# Mutating a minibinder against orotidine 5'-phosphate decarboxylase

The target is orotidine 5'-phosphate decarboxylase from Actinomycetota.

Target sequence: MSGDALTFGDRLVELAGKRGGRLCVGIDPHAALLKAWGLGVDVAGLRTFTQICVEAFKDTAALVKPQVAFYEAFGSQGFAVLEQAIADLRDAGALVVADAKRGDIGSTMAGYAAAWLDDSSPLCSDAVTVSPFLGYHSLDPVLDVAEATGRGVFVLAATSNPEGRQVQDTLNPRGVSTSQMMVDCAADSNASHGEQGSVGNVGVVVGATLDNPPALDRLNGPILMPGVGAQGGSARDVARIAGDCAHLVFPNISRGILKHGPDVEALRTAVAQAAGDFPVA

Starting binder sequence: GDDEREDREFRRLYEELMRELREAIQVSDESEFRREARVIASRIYLAAKRYPRARAIFLEAKDAIIEIFMQDTAEARLRVFEEGLRRIRRLM

Computed backbone of the complex, before any changes:
């Protein structure tokens, strides 16, 4: 493969091969975790926590996922920390998915696309998580920018929280669940890349603990899979849900790795071990 | 030499992409327009990476197609497209 991987999906799979596996590591500065690391629950603690994570993850993980909510909680100063972290991670060659869960319509959704996926923004990431509650095609502005920039979008399809069943398992008149409709729409977005032998830009979020996950065989996009480890999801659960798509699945592990901080080398070892459980075949 | 061959390649590609984009703008079905235009957008992105000497041209094309996506009608899209073509011609 040349160094000209076209899509976010291709770039992610290639980098996973170089970085020891299909892992997404989370940067989740929970107050309890800040305290466990001996840090204050304030901007200074947030900054130190984030700098330690960047140092540990920038060259060990293929995909890094900062949880935007924990930075928003500190206002403009929190966003300043996040901006620097994204820049440092991307400069070191990691792919960054901003877990922003944005969802809106029209020009408002276009504003989110500009903020998270366009080069002019200091928050520009390699991918962003989005909520399709306003309808899959309400996401068109971010899907458009993803195609124009080769960046990714992770659409919430089937989350592991029990409350999600109320919305995500509801069936349309043809008996298709909301979660399956979101996967099918994302698959349609990726179809032209599949015809060219590439993995697409549009991924989905599918939890590791679901009893009745959506079928993923048509997607041809990356799959972000939270709920592995501390929430009870196993590598076996990952394999069961992934089916023939295992090579596109990126388990998301946060607490299971972050509990080893604040020591950078301990964090780096934890990342390598976790990634090794999900090798690129 | 190699620079002249590369110049001919990206000019040919640029002309092809702009022709295809003009055709896509006139597609009446909104979902078909977006599907076609997204393929073109992806190819513009690749061209900017492939042809460093033409990067400014393809970045202007990227900006134009993003603005085209923001329009509600084929007429508005065509107007924005023509404005984008004028800006790009000044780069060539």
């Amino acid at each position: 493969m040349s160094g000209d991987a076209l899509t976010f999906g291709d770039r992610l799979v290639e980098l996973a091969g170089k970085r020891g596996g299909r892992l997404c590591v989370g940067i989740d500065p929970h107050a309890a975790l800040l305290k466990a690391w001996g840090l204050g629950v304030d901007v200074a603690g947030l900054r130190t926590f984030t700098q330690i994570c960047v140092e540990a993850f920038k060259d060990t993980a293929a995909l890094v996922k900062p949880q935007v909510a924990f930075y928003e909680a500190f206002g403009s100063q929190g966003f300043a920390v996040l901006e620097q972290a994204i820049a440092d991670l991307r400069d070191a060659g990691a792919l960054v998915v901003a877990d922003a869960k944005r969802g809106d319509i029209g020009s408002t959704m276009a504003g989110y696309a500009a903020a998270w996926l366009d080069d002019s923004s200091p928050l520009c990431s390699d991918a962003v998580t989005v909520s399709p509650f306003l309808g899959y095609h309400s996401l068109d502005p971010v899907l458009d920018v993803a195609e124009a920039t080769g960046r990714g979008v992770f659409v919430l399809a089937a989350t592991s929280n029990p409350e999600g069943r109320q919305v995500q398992d509801t069936l349309n008149p043809r008996g298709v669940s909301t979660s399956q409709m979101m996967v099918d729409c994302a698959a349609d977005s990726n179809a032209s890349h599949g015809e060219q032998g590439s993995v697409g830009n549009v991924g989905v979020v599918v939890g590791a603990t679901l009893d009745n996950p959506p079928a993923l065989d048509r997607l041809n996009g990356p799959i972000l899979m939270p709920g592995v480890g501390a929430q009870g999801g196993s590598a076996r659960d990952v394999a069961r849900i992934a089916g023939d798509c295992a090579h596109l699945v990126f388990p998301n592990i946060s607490r299971g790795i972050l509990k080893h901080g604040p020591d950078v080398e301990a964090l780096r070892t934890a990342v390598a071990q976790a990634a090794g459980d999900f090798p690129v075949a | 030499g190699d620079d002249e061959r590369e110049d001919r390649e990206f000019r040919r590609l640029y002309e092809e992409l702009m022709r295809e984009l003009r055709e896509a703008i006139q597609v009446s079905d909104e979902s078909e327009f977006r599907r076609e235009a997204r393929v073109i957008a992806s190819r513009i992105y690749l061209a900017a990476k492939r042809y460093p000497r033409a990067r400014a041209i393809f970045l202007e094309a990227k900006d134009a197609i993003i603005e085209i996506f923001m329009q509600d009608t084929a007429e508005a899209r065509l107007r924005v497209f023509e404005e984008g073509l004028r800006r790009i011609r000044r780069l060539m």

Every structure and outcome here is computed by a prediction model, and none is measured.

1. The first trial makes S42Q in the binder's second helix, where serine grazes target L6, E147 and H193. With this mutation, the binder is predicted to bind worse, so the start remains the working design. The variant has no reliable placement on the target, and crowding by the longer glutamine is only one possible cause.

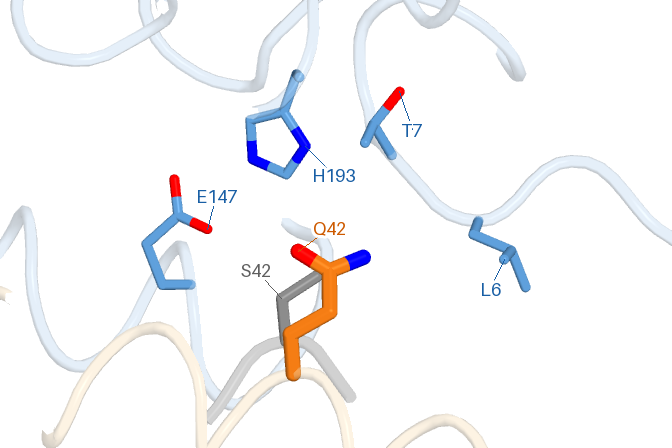
S42Q near target L6, T7, E147 and H193, with the old side chain gray, the new one orange and target residues blue. Dashes in these pictures mark polar contacts in a single prediction; only those that persist from model to model count as bonds in the text.

2. A41K replaces a second-helix alanine that rests against target E147 and A148. The verdict is reduced predicted binding, and A41 stays. The model cannot place this variant with confidence. Lysine could in principle pair with a glutamate, but a long, charged side chain may fit poorly where a methyl group sat.

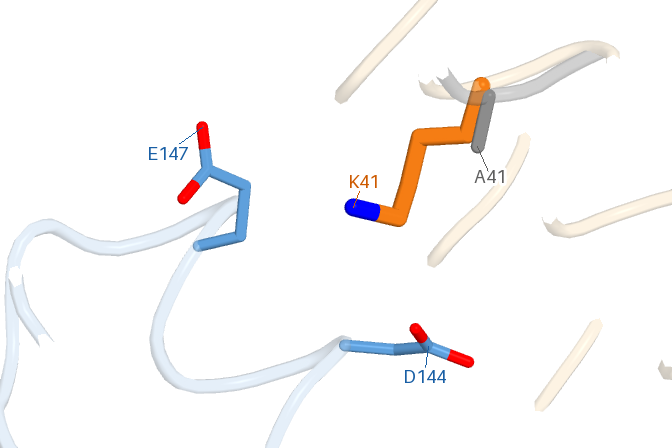
A41K with target D144 and E147, the old binder overlaid on the new pose.

3. Y45E changes the tyrosine one turn along, which lies against target L6, T149 and G150. Predicted affinity goes down, so Y45 is retained. The new contacts are uncertain, but glutamate probably gives up aromatic packing while bringing negative charge toward an already acidic surface.

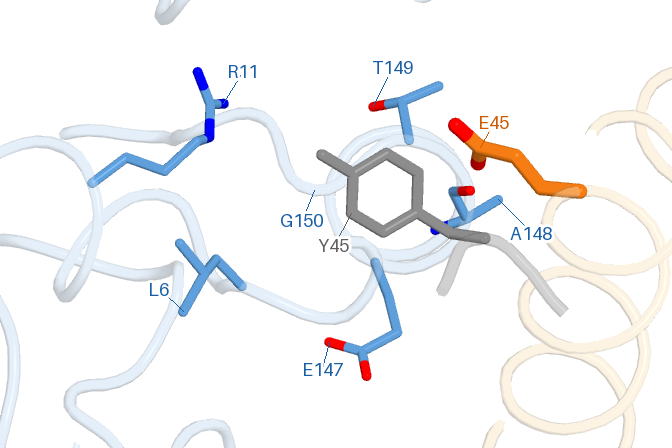
Y45E among target L6, R11, E147, A148, T149 and G150.

4. F69Q alters the binder's third helix, where phenylalanine leans on target D144. Modelled affinity for the target worsens, and F69 is kept. No dependable complex emerges. A flexible, polar glutamine may be a poor substitute for the ring's broad packing surface.

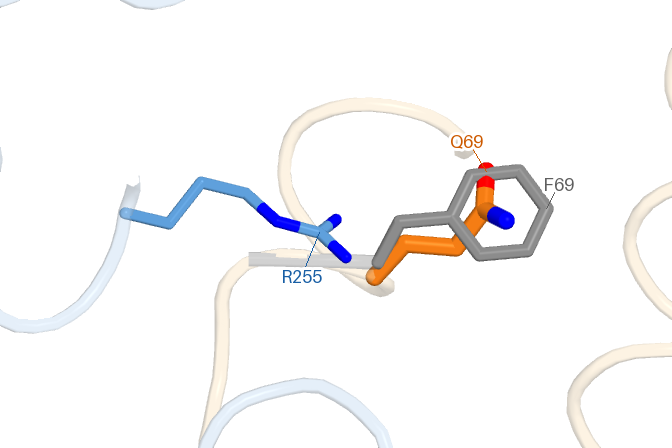
F69Q with target R255, the old binder overlaid on the new pose.

5. G1S changes the binder's first residue, a loop glycine with no lasting target contact. Set against the working design, the variant is inferior in predicted binding and is dropped. Its placement is uncertain, and the contacts do not explain why. The starting complex may be so marginal that almost any change unsettles it, which calls for caution in reading the other losses.

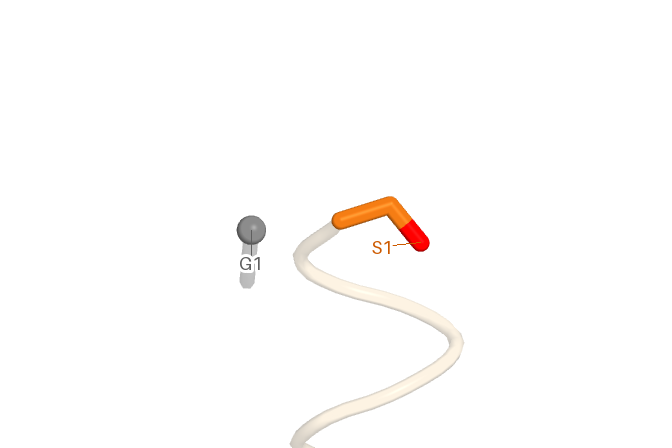
G1S, with no target residue near enough to draw.

6. A41G removes the binder methyl group that meets target E147 and A148. Owing to this mutation, the modelled complex weakens, and alanine stays. There is no trustworthy pose to inspect, but glycine likely sacrifices both packing and helix stability. Together with A41K, this suggests that the position needs a small side chain.

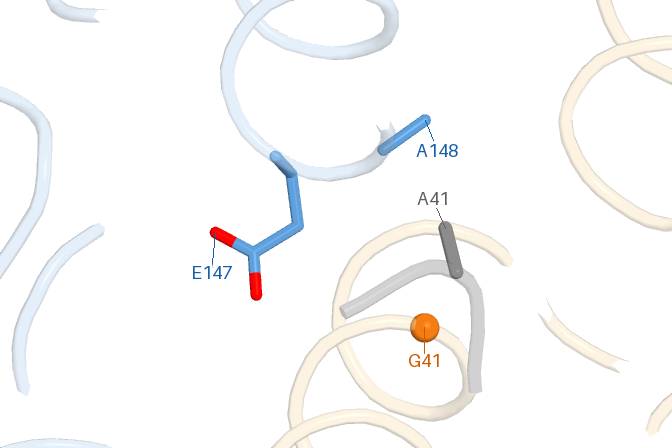
A41G beside target E147 and A148.

7. R38H replaces a second-helix arginine that forms salt bridges with target D140 and D144 and lies along L143 and E147. With histidine in place, the binder is expected to bind worse, so R38 remains. The binding geometry is unresolved. Histidine is shorter and mostly neutral, so it probably cannot reproduce those charge pairs.

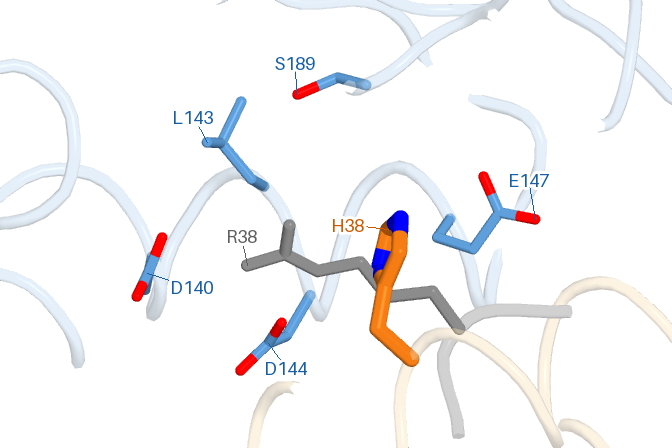
R38H with target D140, L143, D144, E147 and S189.

8. K62I swaps out a third-helix lysine that makes a salt bridge with target D118 and touches A148. The computed verdict is reduced binding, and K62 is kept. The model settles on no convincing arrangement. Isoleucine cannot pair with aspartate, and losing a positive charge near this acidic surface may be the cost.

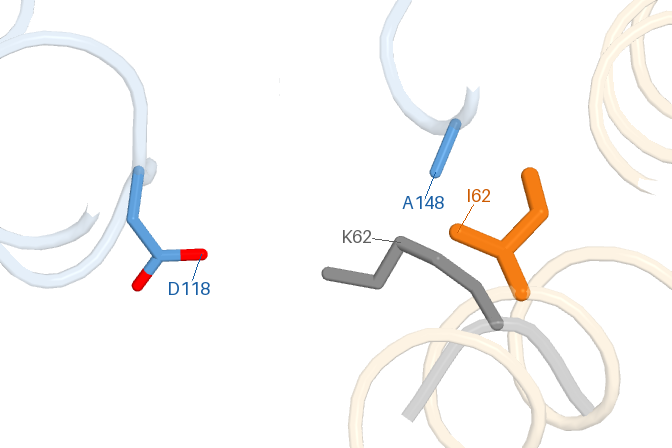
K62I near target D118 and A148.

9. S42A removes the hydroxyl from the binder serine that skims target L6, E147 and H193. Predicted affinity falls, leaving the working design unchanged. The variant cannot be positioned reliably. Since both a larger and a smaller residue fare worse, serine's combination of compactness and polarity may matter, though its faint contacts do not establish this.

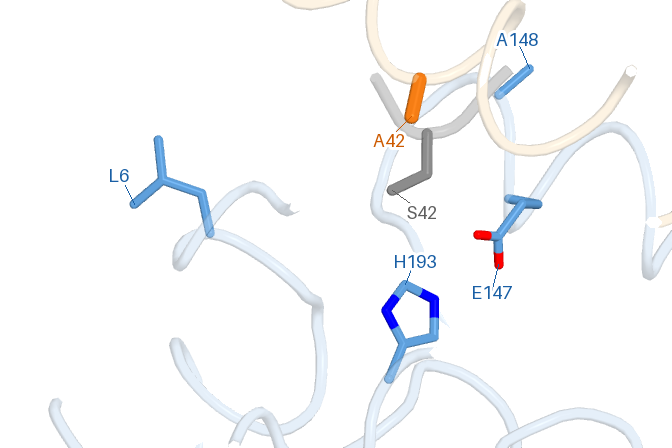
S42A near target L6, E147, A148 and H193.

10. S31Q lengthens a serine early in the binder's second helix that makes no consistent target contact. Modelled affinity improves, and the variant becomes the working design. Q31 hydrogen-bonds to target H137 and D140 and also rests against H137. Glutamine apparently spans a gap that serine cannot, adding an anchor beside the salt bridges of binder R34 and R38.

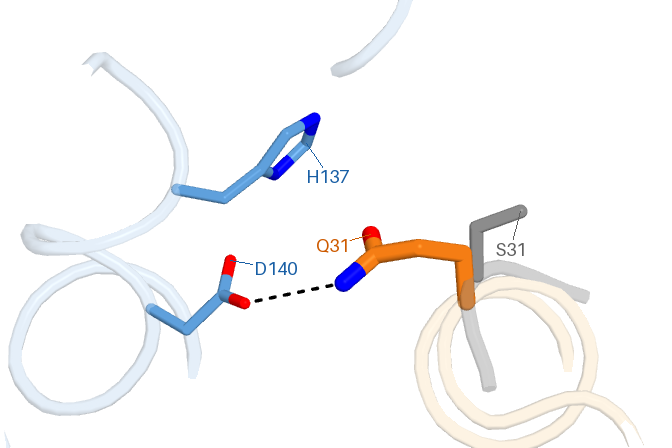
S31Q with target H137 and D140.

11. L46K, made on top of S31Q, replaces a second-helix leucine that contacts target L6. Set against the working design, the variant is far superior in predicted binding and is carried forward. K46 still lies against target L6, and binder K49 now does too. Lysine's hydrocarbon stem can preserve packing while its charged tip may suit the acidic target, although these modest contact changes do not fully explain so large a gain.

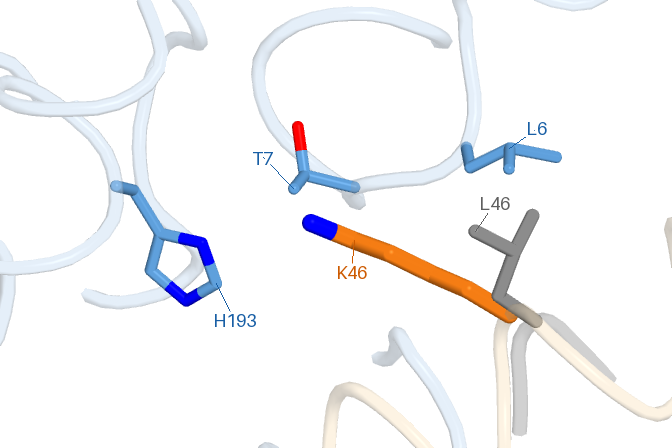
L46K near target L6, T7 and H193.

12. Y45F removes the hydroxyl from binder Y45, which in the working design hydrogen-bonds to the backbone of target L6 and sits against L6, T149 and G150. The mutation weakens the predicted complex, so tyrosine stays. F45 keeps the same packing partners but lacks the hydrogen bond, which points to that bond as the likely difference.

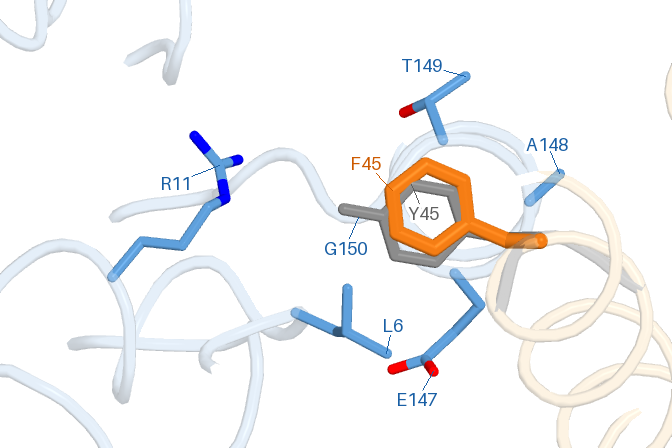
Y45F among target L6, R11, E147, A148, T149 and G150.

13. K49Q changes the second-helix lysine that came into contact with target L6 in trial 11. With glutamine in place, the binder is predicted to bind about the same, and the working design keeps K49. Q49 also touches target L6, suggesting that either side chain can supply the packing and that charge matters little here.

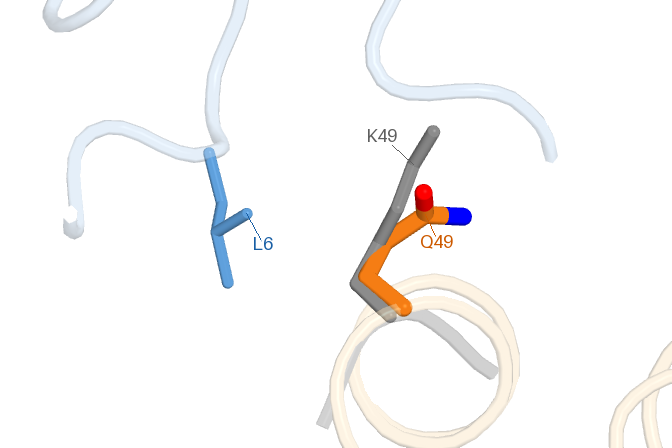
K49Q beside target L6.

14. M70R replaces a third-helix methionine that has no persistent contact with the target. The verdict is improved predicted binding, and the mutation joins the working design. R70 only brushes target A114, too little contact to explain the gain. Added positive charge near an acidic surface is a possible contributor.

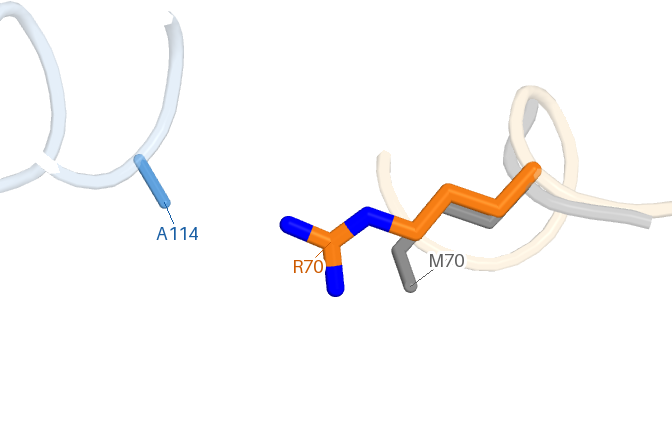
M70R near target A114.

The best design overall is S31Q+L46K+M70R. It is predicted to bind far better than the start, and its interface is modelled with confidence.

Final binder sequence: GDDEREDREFRRLYEELMRELREAIQVSDEQEFRREARVIASRIYKAAKRYPRARAIFLEAKDAIIEIFRQDTAEARLRVFEEGLRRIRRLM

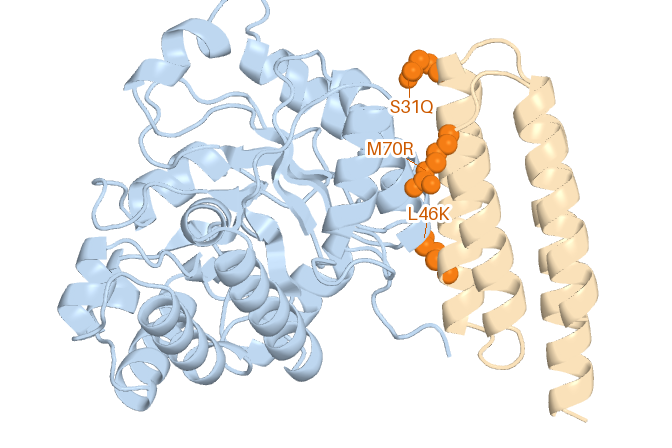
The whole final complex, with the target pale blue, the binder pale orange and side chains that differ from the start as orange spheres.

Against this target, the predictions favor a helix that presents long polar and basic side chains to the acidic stretch around target D140 and D144. Binder R34 and R38 supply the salt bridges, while Q31 extends hydrogen bonding to target H137. Further along, the preference is for compact residues, alanine at binder position 41 and serine at 42. Around target L6, the binder does best with tyrosine at 45, hydroxyl included, and lysine at 46, while 49 accepts lysine or glutamine.

On the binder's third helix, K62 and I66 cover target A148, F69 meets target D144, and arginine is preferred to methionine at 70. Lysine is favored over isoleucine at 62, although its starting salt bridge is absent from the final model. The predictions argue against shortening R38, replacing A41 or S42 with the larger or smaller residues tried, putting an acid at 45, or trading the ring at 69 for glutamine.